# Replacements in a minibinder against a fructose PTS IIA component

The target was the PTS system fructose subfamily IIA component from Enterobacteriaceae.

Target sequence: MTQLVLLSHGDIAVAIRDAAFDILGPRNNVHALALRVGDSPQSLALTLHTLLSPSADEPAVLMCDIAGGTPANVALKYGLQHPQTTVFAGLNLSMVLACMQDNSSYLSATDLLQAAHDGIIDISAKARNLTNRGQA

Starting binder sequence: SRLKKGKKILDEVAEEEQYKGLPKDVAEDLILKAFEKDPKNVKEFKEAFKEILKEAKKHAEKNGVDVKELNKQIDKLLDLGNKVAEKFYEN

Modelled complex:
Amino acid sequence: MTQLVLLSHGDIAVAIRDAAFDILGPRNNVHALALRVGDSPQSLALTLHTLLSPSADEPAVLMCDIAGGTPANVALKYGLQHPQTTVFAGLNLSMVLACMQDNSSYLSATDLLQAAHDGIIDISAKARNLTNRGQA
Amino acid sequence: SRLKKGKKILDEVAEEEQYKGLPKDVAEDLILKAFEKDPKNVKEFKEAFKEILKEAKKHAEKNGVDVKELNKQIDKLLDLGNKVAEKFYEN
């Protein structure tokens, strides 16, 4: 089963996982790792490797808060060593939900990236367009 | 330099069969962090390395890592670090 790991500075990953679990129910293949003040990059790296060690032959999707931060650097280093692992930055709830809804198959990196971007909408503009179109 | 010597010994020792399955880059970073504390002998190295691994273990536990798998990794890391230290201070 494909493993999904969210990684962030502080509690961002935990909060997004918990919100996703509230929406879709819990999943045992969805994990959240926090890097808090005082945590070392080496501790995060060991945690990630140990978490995924039982599933090392399985595909993995790693989603990080921002590019260029410690969580992303640790995740990328793992991904470069594991050909079935894909690493994203710019974690949002929409991409997590899309990944979780595909329980028995996996999304391509292209499809998952599209789902993440599709979740970023100017909804006030969209609402105004629907009002105008409804008058047509 | 001390870090170069430590890295050379680690590269040699980590090829041994009992360390198969350890994430070698992670092991290197942890062991070199212990050498950066400038331990003067095997005993000081072991104390520094135990503290580094204690912090890493706490992080893994807080993040819900399987305890059985974590203990396997920690035991291998301790054994590897101890062997590297014994060779580092041998002569």
């Amino acid at each position: 089963m494909t493993q999904l790991v969210l990684l962030s500075h502080g509690d961002i990953a935990v909060a997004i996982r918990d919100a996703a679990f509230d929406i879709l129910g819990p999943r045992n293949n969805v994990h959240a790792l926090a890097l808090r003040v005082g945590d070392s990059p080496q501790s995060l790296a060991l945690t990630l490797h140990t978490l995924l060690s039982p599933s090392a032959d399985e595909p993995a999707v790693l989603m990080c808060d921002i590019a260029g931060g410690t969580p992303a650097n640790v995740a990328l280093k793992y991904g470069l060593q594991h050909p079935q692992t894909t690493v994203f930055a710019g974690l949002n709830l929409s991409m997590v939900l899309a990944c979780m809804q595909d329980n028995s198959s996996y999304l391509s990196a292209t499809d998952l990236l599209q789902a993440a971007h599709d979740g970023i909408i100017d909804i006030s503009a969209k609402a105004r367009n629907l009002t105008n179109r409804g008058q047509a | 330099s001390r870090l170069k010597k430590g890295k050379k010994i680690l590269d040699e020792v980590a090829e041994e069969e009992q360390y198969k399955g350890l994430p070698k880059d992670v092991a290197e970073d942890l062991i070199l962090k212990a050498f950066e504390k400038d331990p003067k002998n095997v005993k000081e190295f072991k104390e520094a390395f135990k503290e580094i691994l204690k912090e890493a273990k706490k992080h893994a536990e807080k993040n819900g890592v399987d305890v059985k798998e974590l203990n396997k990794q920690i035991d291998k890391l301790l054994d590897l670090g101890n062997k590297v230290a014994e060779k580092f201070y041998e002569n």

All structures and binding changes described here were predicted computationally, and none was measured.

## 1. N63→Q

The replacement N63→Q, in binder helix 3, was predicted to be deleterious relative to the template (the best design so far, here the starting binder). Asparagine had packed against target L33 and hydrogen-bonded to the backbone of target A34. Glutamine did both and reached target T47, while binder H59 gained a hydrogen bond to target D39. However, binder D25 and A60 lost their hydrogen bonds to target Q81 and T47, so the longer side chain may have disturbed the fit.

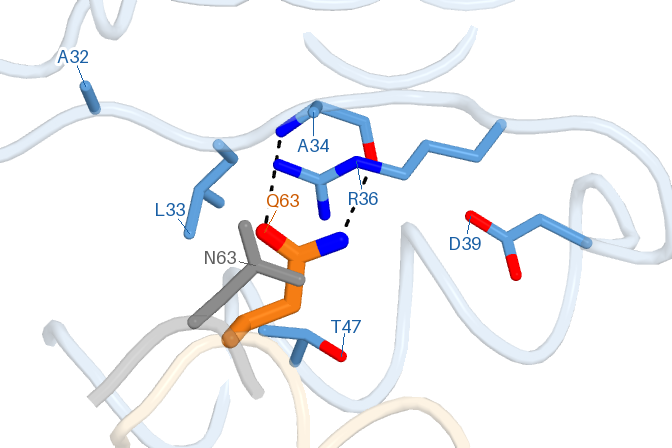
N63→Q near target L33, A34 and T47, with the old side chain gray, the new one orange and target residues blue. In every panel, a dashed line is a polar contact in that particular model; the text goes by what most predictions agree on, which may be fewer bonds.

## 2. N63→L

With N63→L, predicted affinity decreased sharply. No reliable binding arrangement emerged, leaving the new contacts unknown. Leucine resembles asparagine in size but has no amide, which suggested that polarity mattered beside the target backbone at A34.

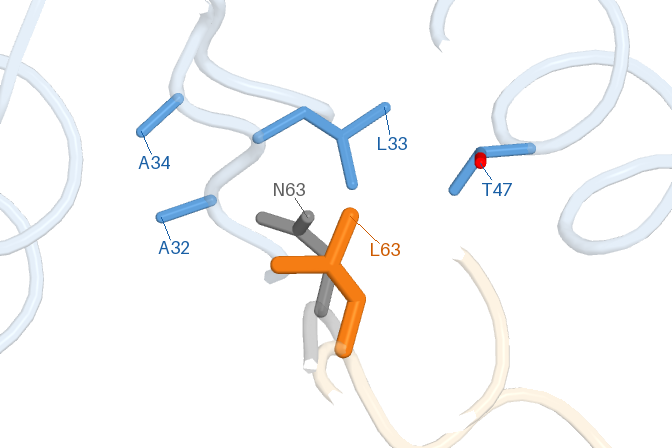
N63→L near target L33, A34 and T47.

## 3. V65→Q

The mutant V65→Q ranked far lower than the template. Valine, in the loop after helix 3, had rested against target T50 and L51, whereas the mutant could not be placed on the target with confidence. A longer, polar side chain probably suited this largely nonpolar contact poorly.

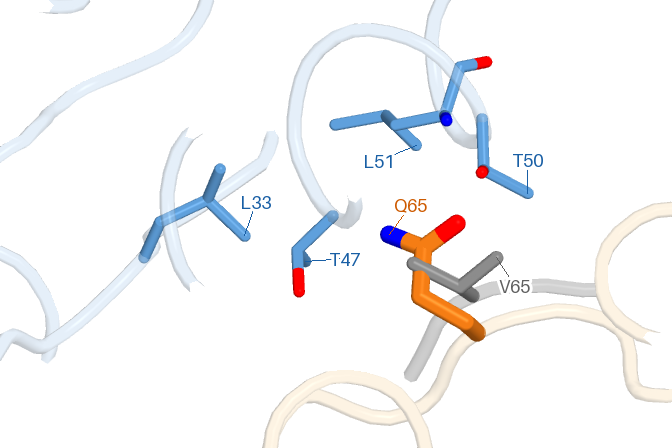
V65→Q near target T47, T50 and L51.

## 4. N63→K

N63→K was predicted to impair binding. Lysine retained the hydrogen bond to target A34 and formed a salt bridge with target D39, but it left target L33 and approached the positively charged target R36. Binder H59 also lost its own bond to A34. Repulsion and disturbance of this neighbor may have outweighed the new ion pair.

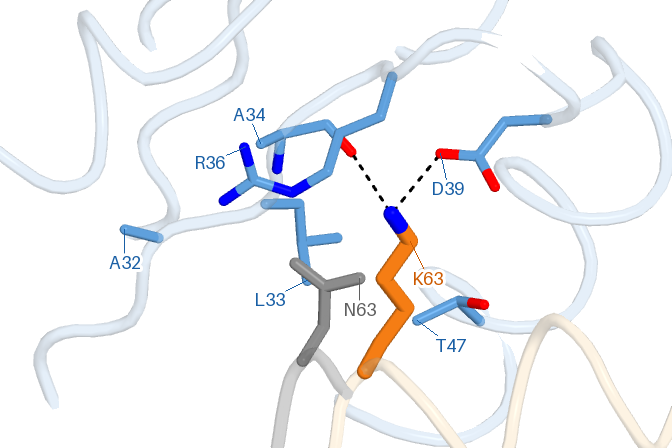
N63→K near target A34, R36 and D39.

## 5. G21→D

The loop replacement G21→D was predicted to be neutral. Neither glycine nor aspartate made lasting contact with the target, so the added charge apparently had no partner there.

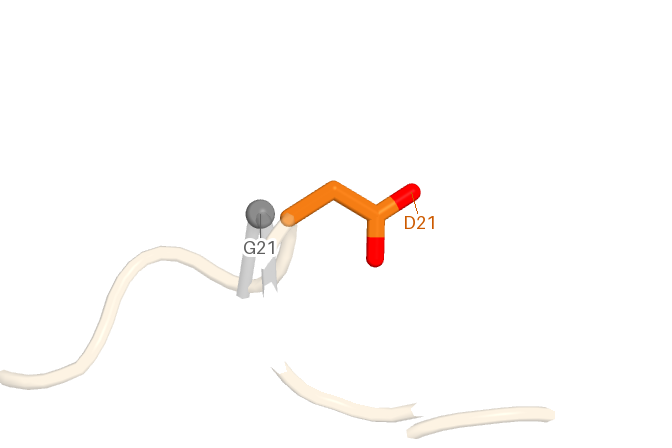
G21→D, with no target residue close enough to be drawn.

## 6. L70→A

Predicted affinity was essentially unchanged by L70→A in helix 4. Leucine had packed against target T50, which alanine only grazed. That contact evidently contributed little, perhaps because binder V65 and E69 also covered T50.

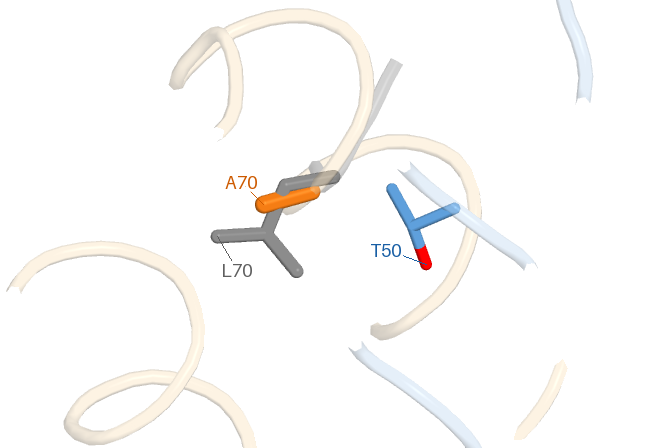
L70→A near target T50.

## 7. E90→A

The mutant E90→A ranked about level with the template. This position, near the binder's C terminus, did not engage the target with either side chain, consistent with its charge being dispensable.

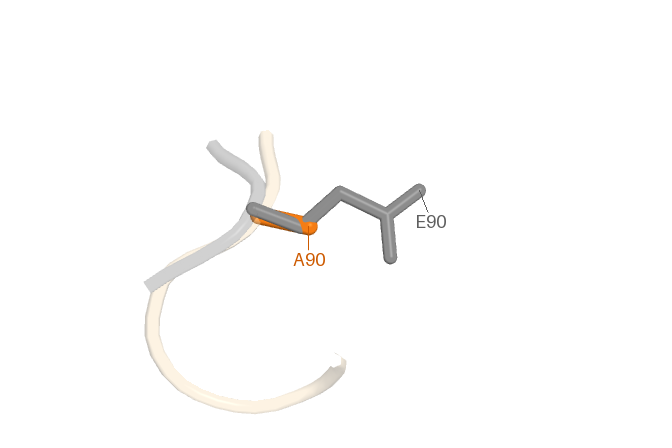
E90→A, with no target residue close enough to be drawn.

## 8. V65→M

V65→M lowered predicted affinity. Methionine preserved the contacts with target T50 and L51 and added one with target T47, so wider contact alone was no advantage. Together with the larger penalty for glutamine, this suggested that the site preferred a compact side chain as well as a nonpolar one.

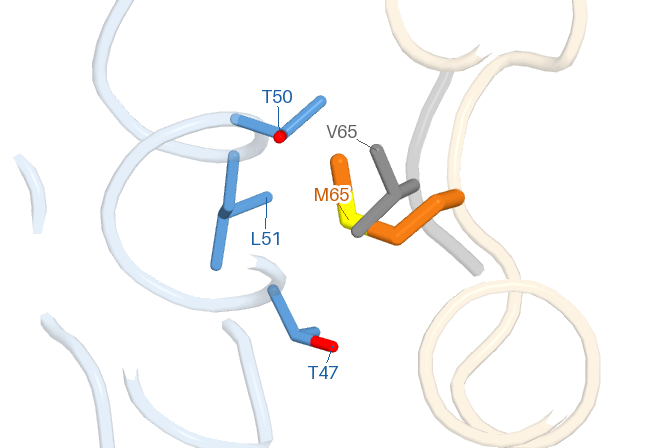
V65→M near target T47, T50 and L51.

## 9. L77→E

L77→E, in helix 4, had little effect on predicted binding. Glutamate largely gave up leucine's contact with target L46, and binder D25 lost its hydrogen bond to target Q81. Binder A56 and Q73 now packed against L46, possibly compensating.

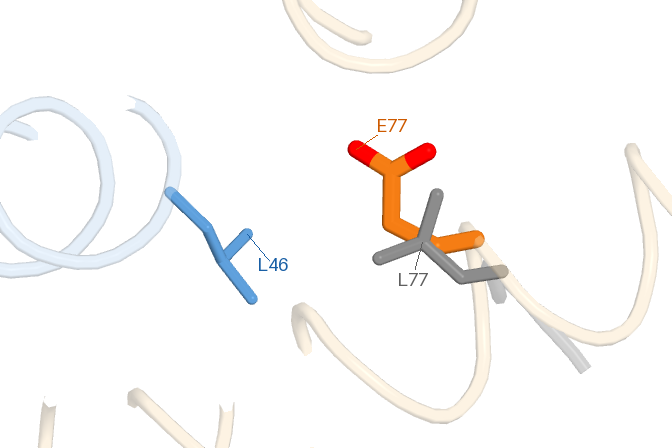
L77→E near target L46.

## 10. D29→H

In helix 2, D29→H was predicted to be strongly deleterious. Aspartate had formed a salt bridge with target K77. Histidine instead packed against target Q42 and hydrogen-bonded to it. Lacking a negative charge, it presumably could not make up for the lost pairing with lysine.

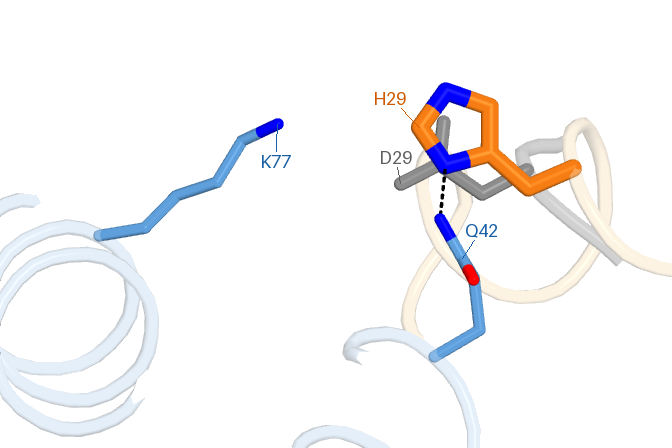
D29→H near target Q42 and K77.

## 11. L30→K

The neighboring replacement L30→K also ranked lower, though less severely. Lysine lay against target Q42, as leucine had, but binder D29 lost its salt bridge to target K77 and binder N63 its hydrogen bond to target A34. A positive charge next to D29 may have drawn the aspartate away from its partner.

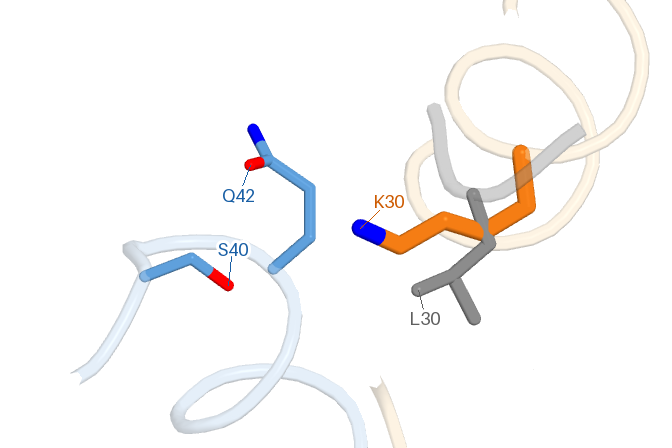
L30→K near target S40 and Q42.

## 12. D25→W

Predicted affinity decreased with D25→W in helix 2. Aspartate had touched target K77 and Q81 and hydrogen-bonded to the latter. Tryptophan spread farther, onto target A45 and Y78, but lacked that bond. A small polar group seemed to suit this site better than a bulky ring.

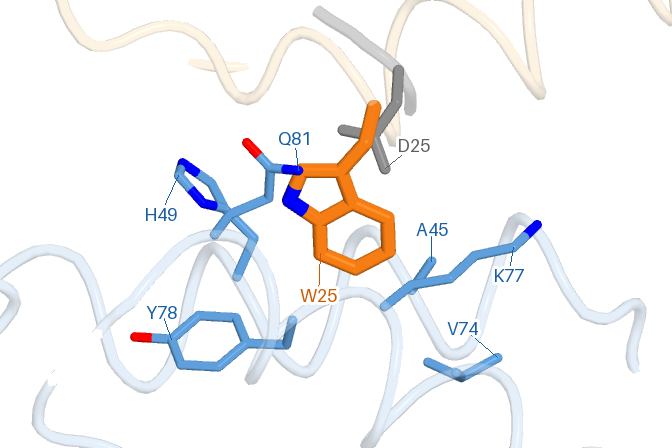
D25→W near target A45, K77, Y78 and Q81.

## 13. P23→F

P23→F, in the loop before helix 2, was predicted to improve binding, and this mutant became the template. Proline had contacted only target H49, whereas phenylalanine also covered target T50 and S53. Binder L70 shifted from T50 to target L46, binder Q73 left T50, and binder N63 gained contact with target T47. The broad aromatic ring probably covered this face of the target helix more effectively.

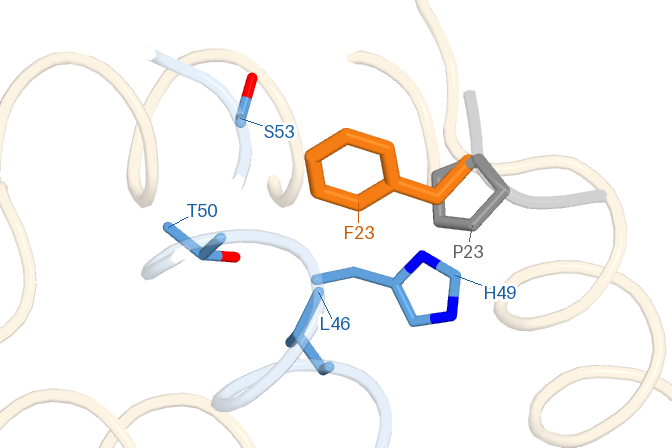
P23→F near target H49, T50 and S53.

## 14. N63→Q

On the template containing F23, N63→Q was again predicted to be deleterious. Both amides packed against target L33 and T47 and hydrogen-bonded to the backbone of target A34, so the contacts did not explain the difference. The extra methylene group may simply have fitted less well.

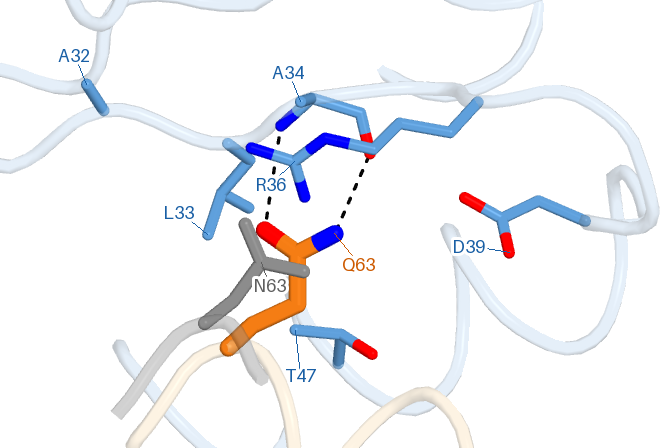
N63→Q in the F23 background, near target L33, A34 and T47.

## 15. K33→Y

K33→Y, in helix 2, was predicted to be beneficial and was carried forward with F23 in the new template. Both side chains packed against target Q42, and no new partner accounted for the gain. A flat, relatively rigid ring may have offered glutamine a better surface than a flexible, charged chain.

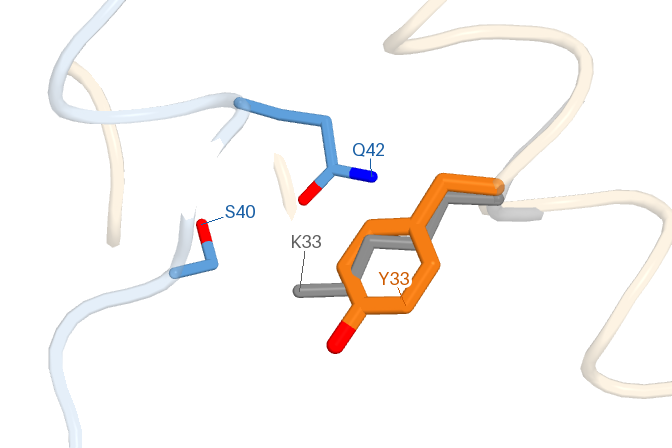
K33→Y near target S40 and Q42.

## 16. L77→V

The mutant L77→V ranked below the template. Leucine by now only brushed target L46, and valine made no persistent target contact. Binder L30 and A56 gained contact with L46, while binder D25 lost its bond to target Q81 and binder E69 left target T50. Because glutamate had been tolerated here despite also losing the Q81 bond, the cause may instead have been valine's β-branched side chain, which is less suited to a helix.

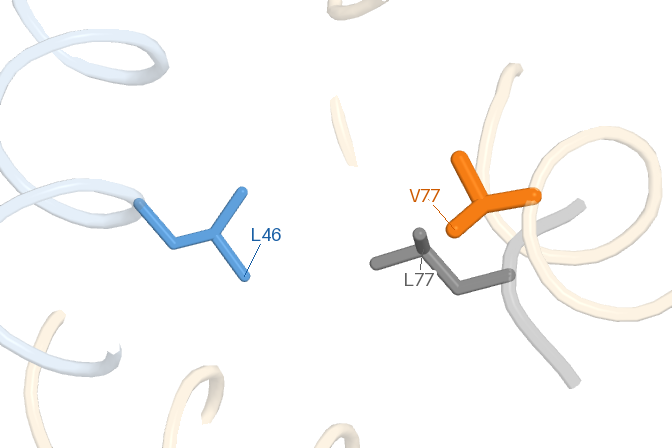
L77→V near target L46.

## 17. E55→Q

E55→Q, in helix 3, caused a large decrease in predicted affinity. Both side chains made only glancing contact with target S43, which left the result unexplained. The negative charge might have acted at longer range or helped stabilize the binder itself.

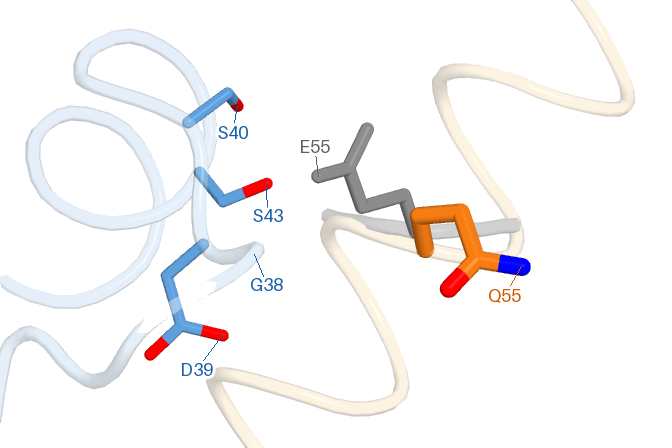
E55→Q near target D39, S40 and S43.

## 18. D25→N

D25→N was predicted to be neutral, and the template kept aspartate. Asparagine packed against target Q81 and hydrogen-bonded to it just as aspartate had. Taken with the tryptophan mutant, this suggested that small size and polarity mattered more here than charge.

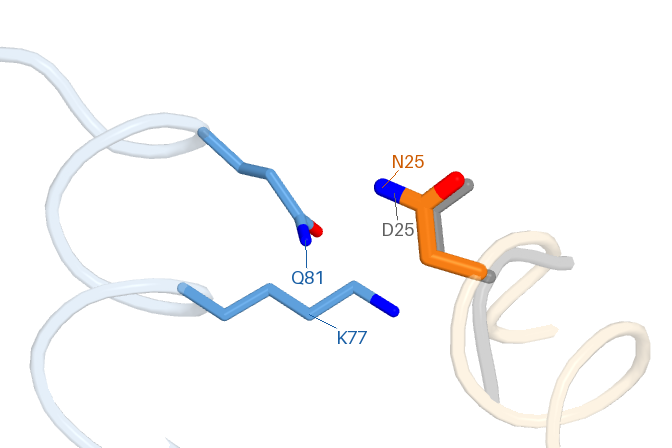
D25→N near target K77 and Q81.

## The final design and the target's preferences

The best design combined P23→F and K33→Y. It ranked far higher than the starting binder in predicted binding, and its interface was modelled with confidence.

Final binder sequence: SRLKKGKKILDEVAEEEQYKGLFKDVAEDLILYAFEKDPKNVKEFKEAFKEILKEAKKHAEKNGVDVKELNKQIDKLLDLGNKVAEKFYEN

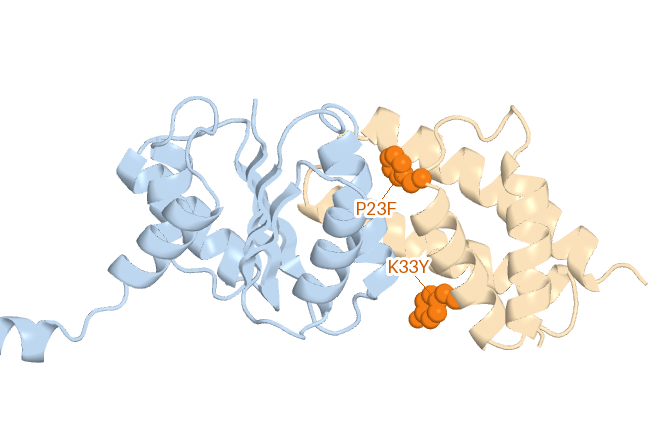
The final complex, with the target pale blue, the binder pale orange and the replaced side chains F23 and Y33 as orange spheres.

The predictions favored a binder that covered the target helix running from Q42 to S53. Aromatic side chains were preferred at binder position 23, over target H49, T50 and S53, and at position 33, against target Q42. Leucine was favored over lysine at binder position 30, and compact, nonpolar valine at position 65, against target T50 and L51. Binder V26, A56, H59 and A60 also lined this helix, with H59 hydrogen-bonding to target A34 and T47, but these positions were never varied.

Among the polar positions, the predictions favored binder D29 as a negative partner for target K77, and aspartate or asparagine at position 25 for target Q81. Asparagine was the best residue tried at binder position 63, packing against target L33 and T47, although its hydrogen bond to A34 was absent from the final model. Binder E55 was also preferred, for reasons the contacts did not reveal.

Binder positions 21, 70 and 90 tolerated the replacements tried, and position 77 accepted glutamate but not valine. The predictions argued against removing the negative charge at 29 or 55, adding a positive charge at 30, placing leucine at 63, or lengthening the side chains at 25, 63 and 65, even when doing so reached more of the target.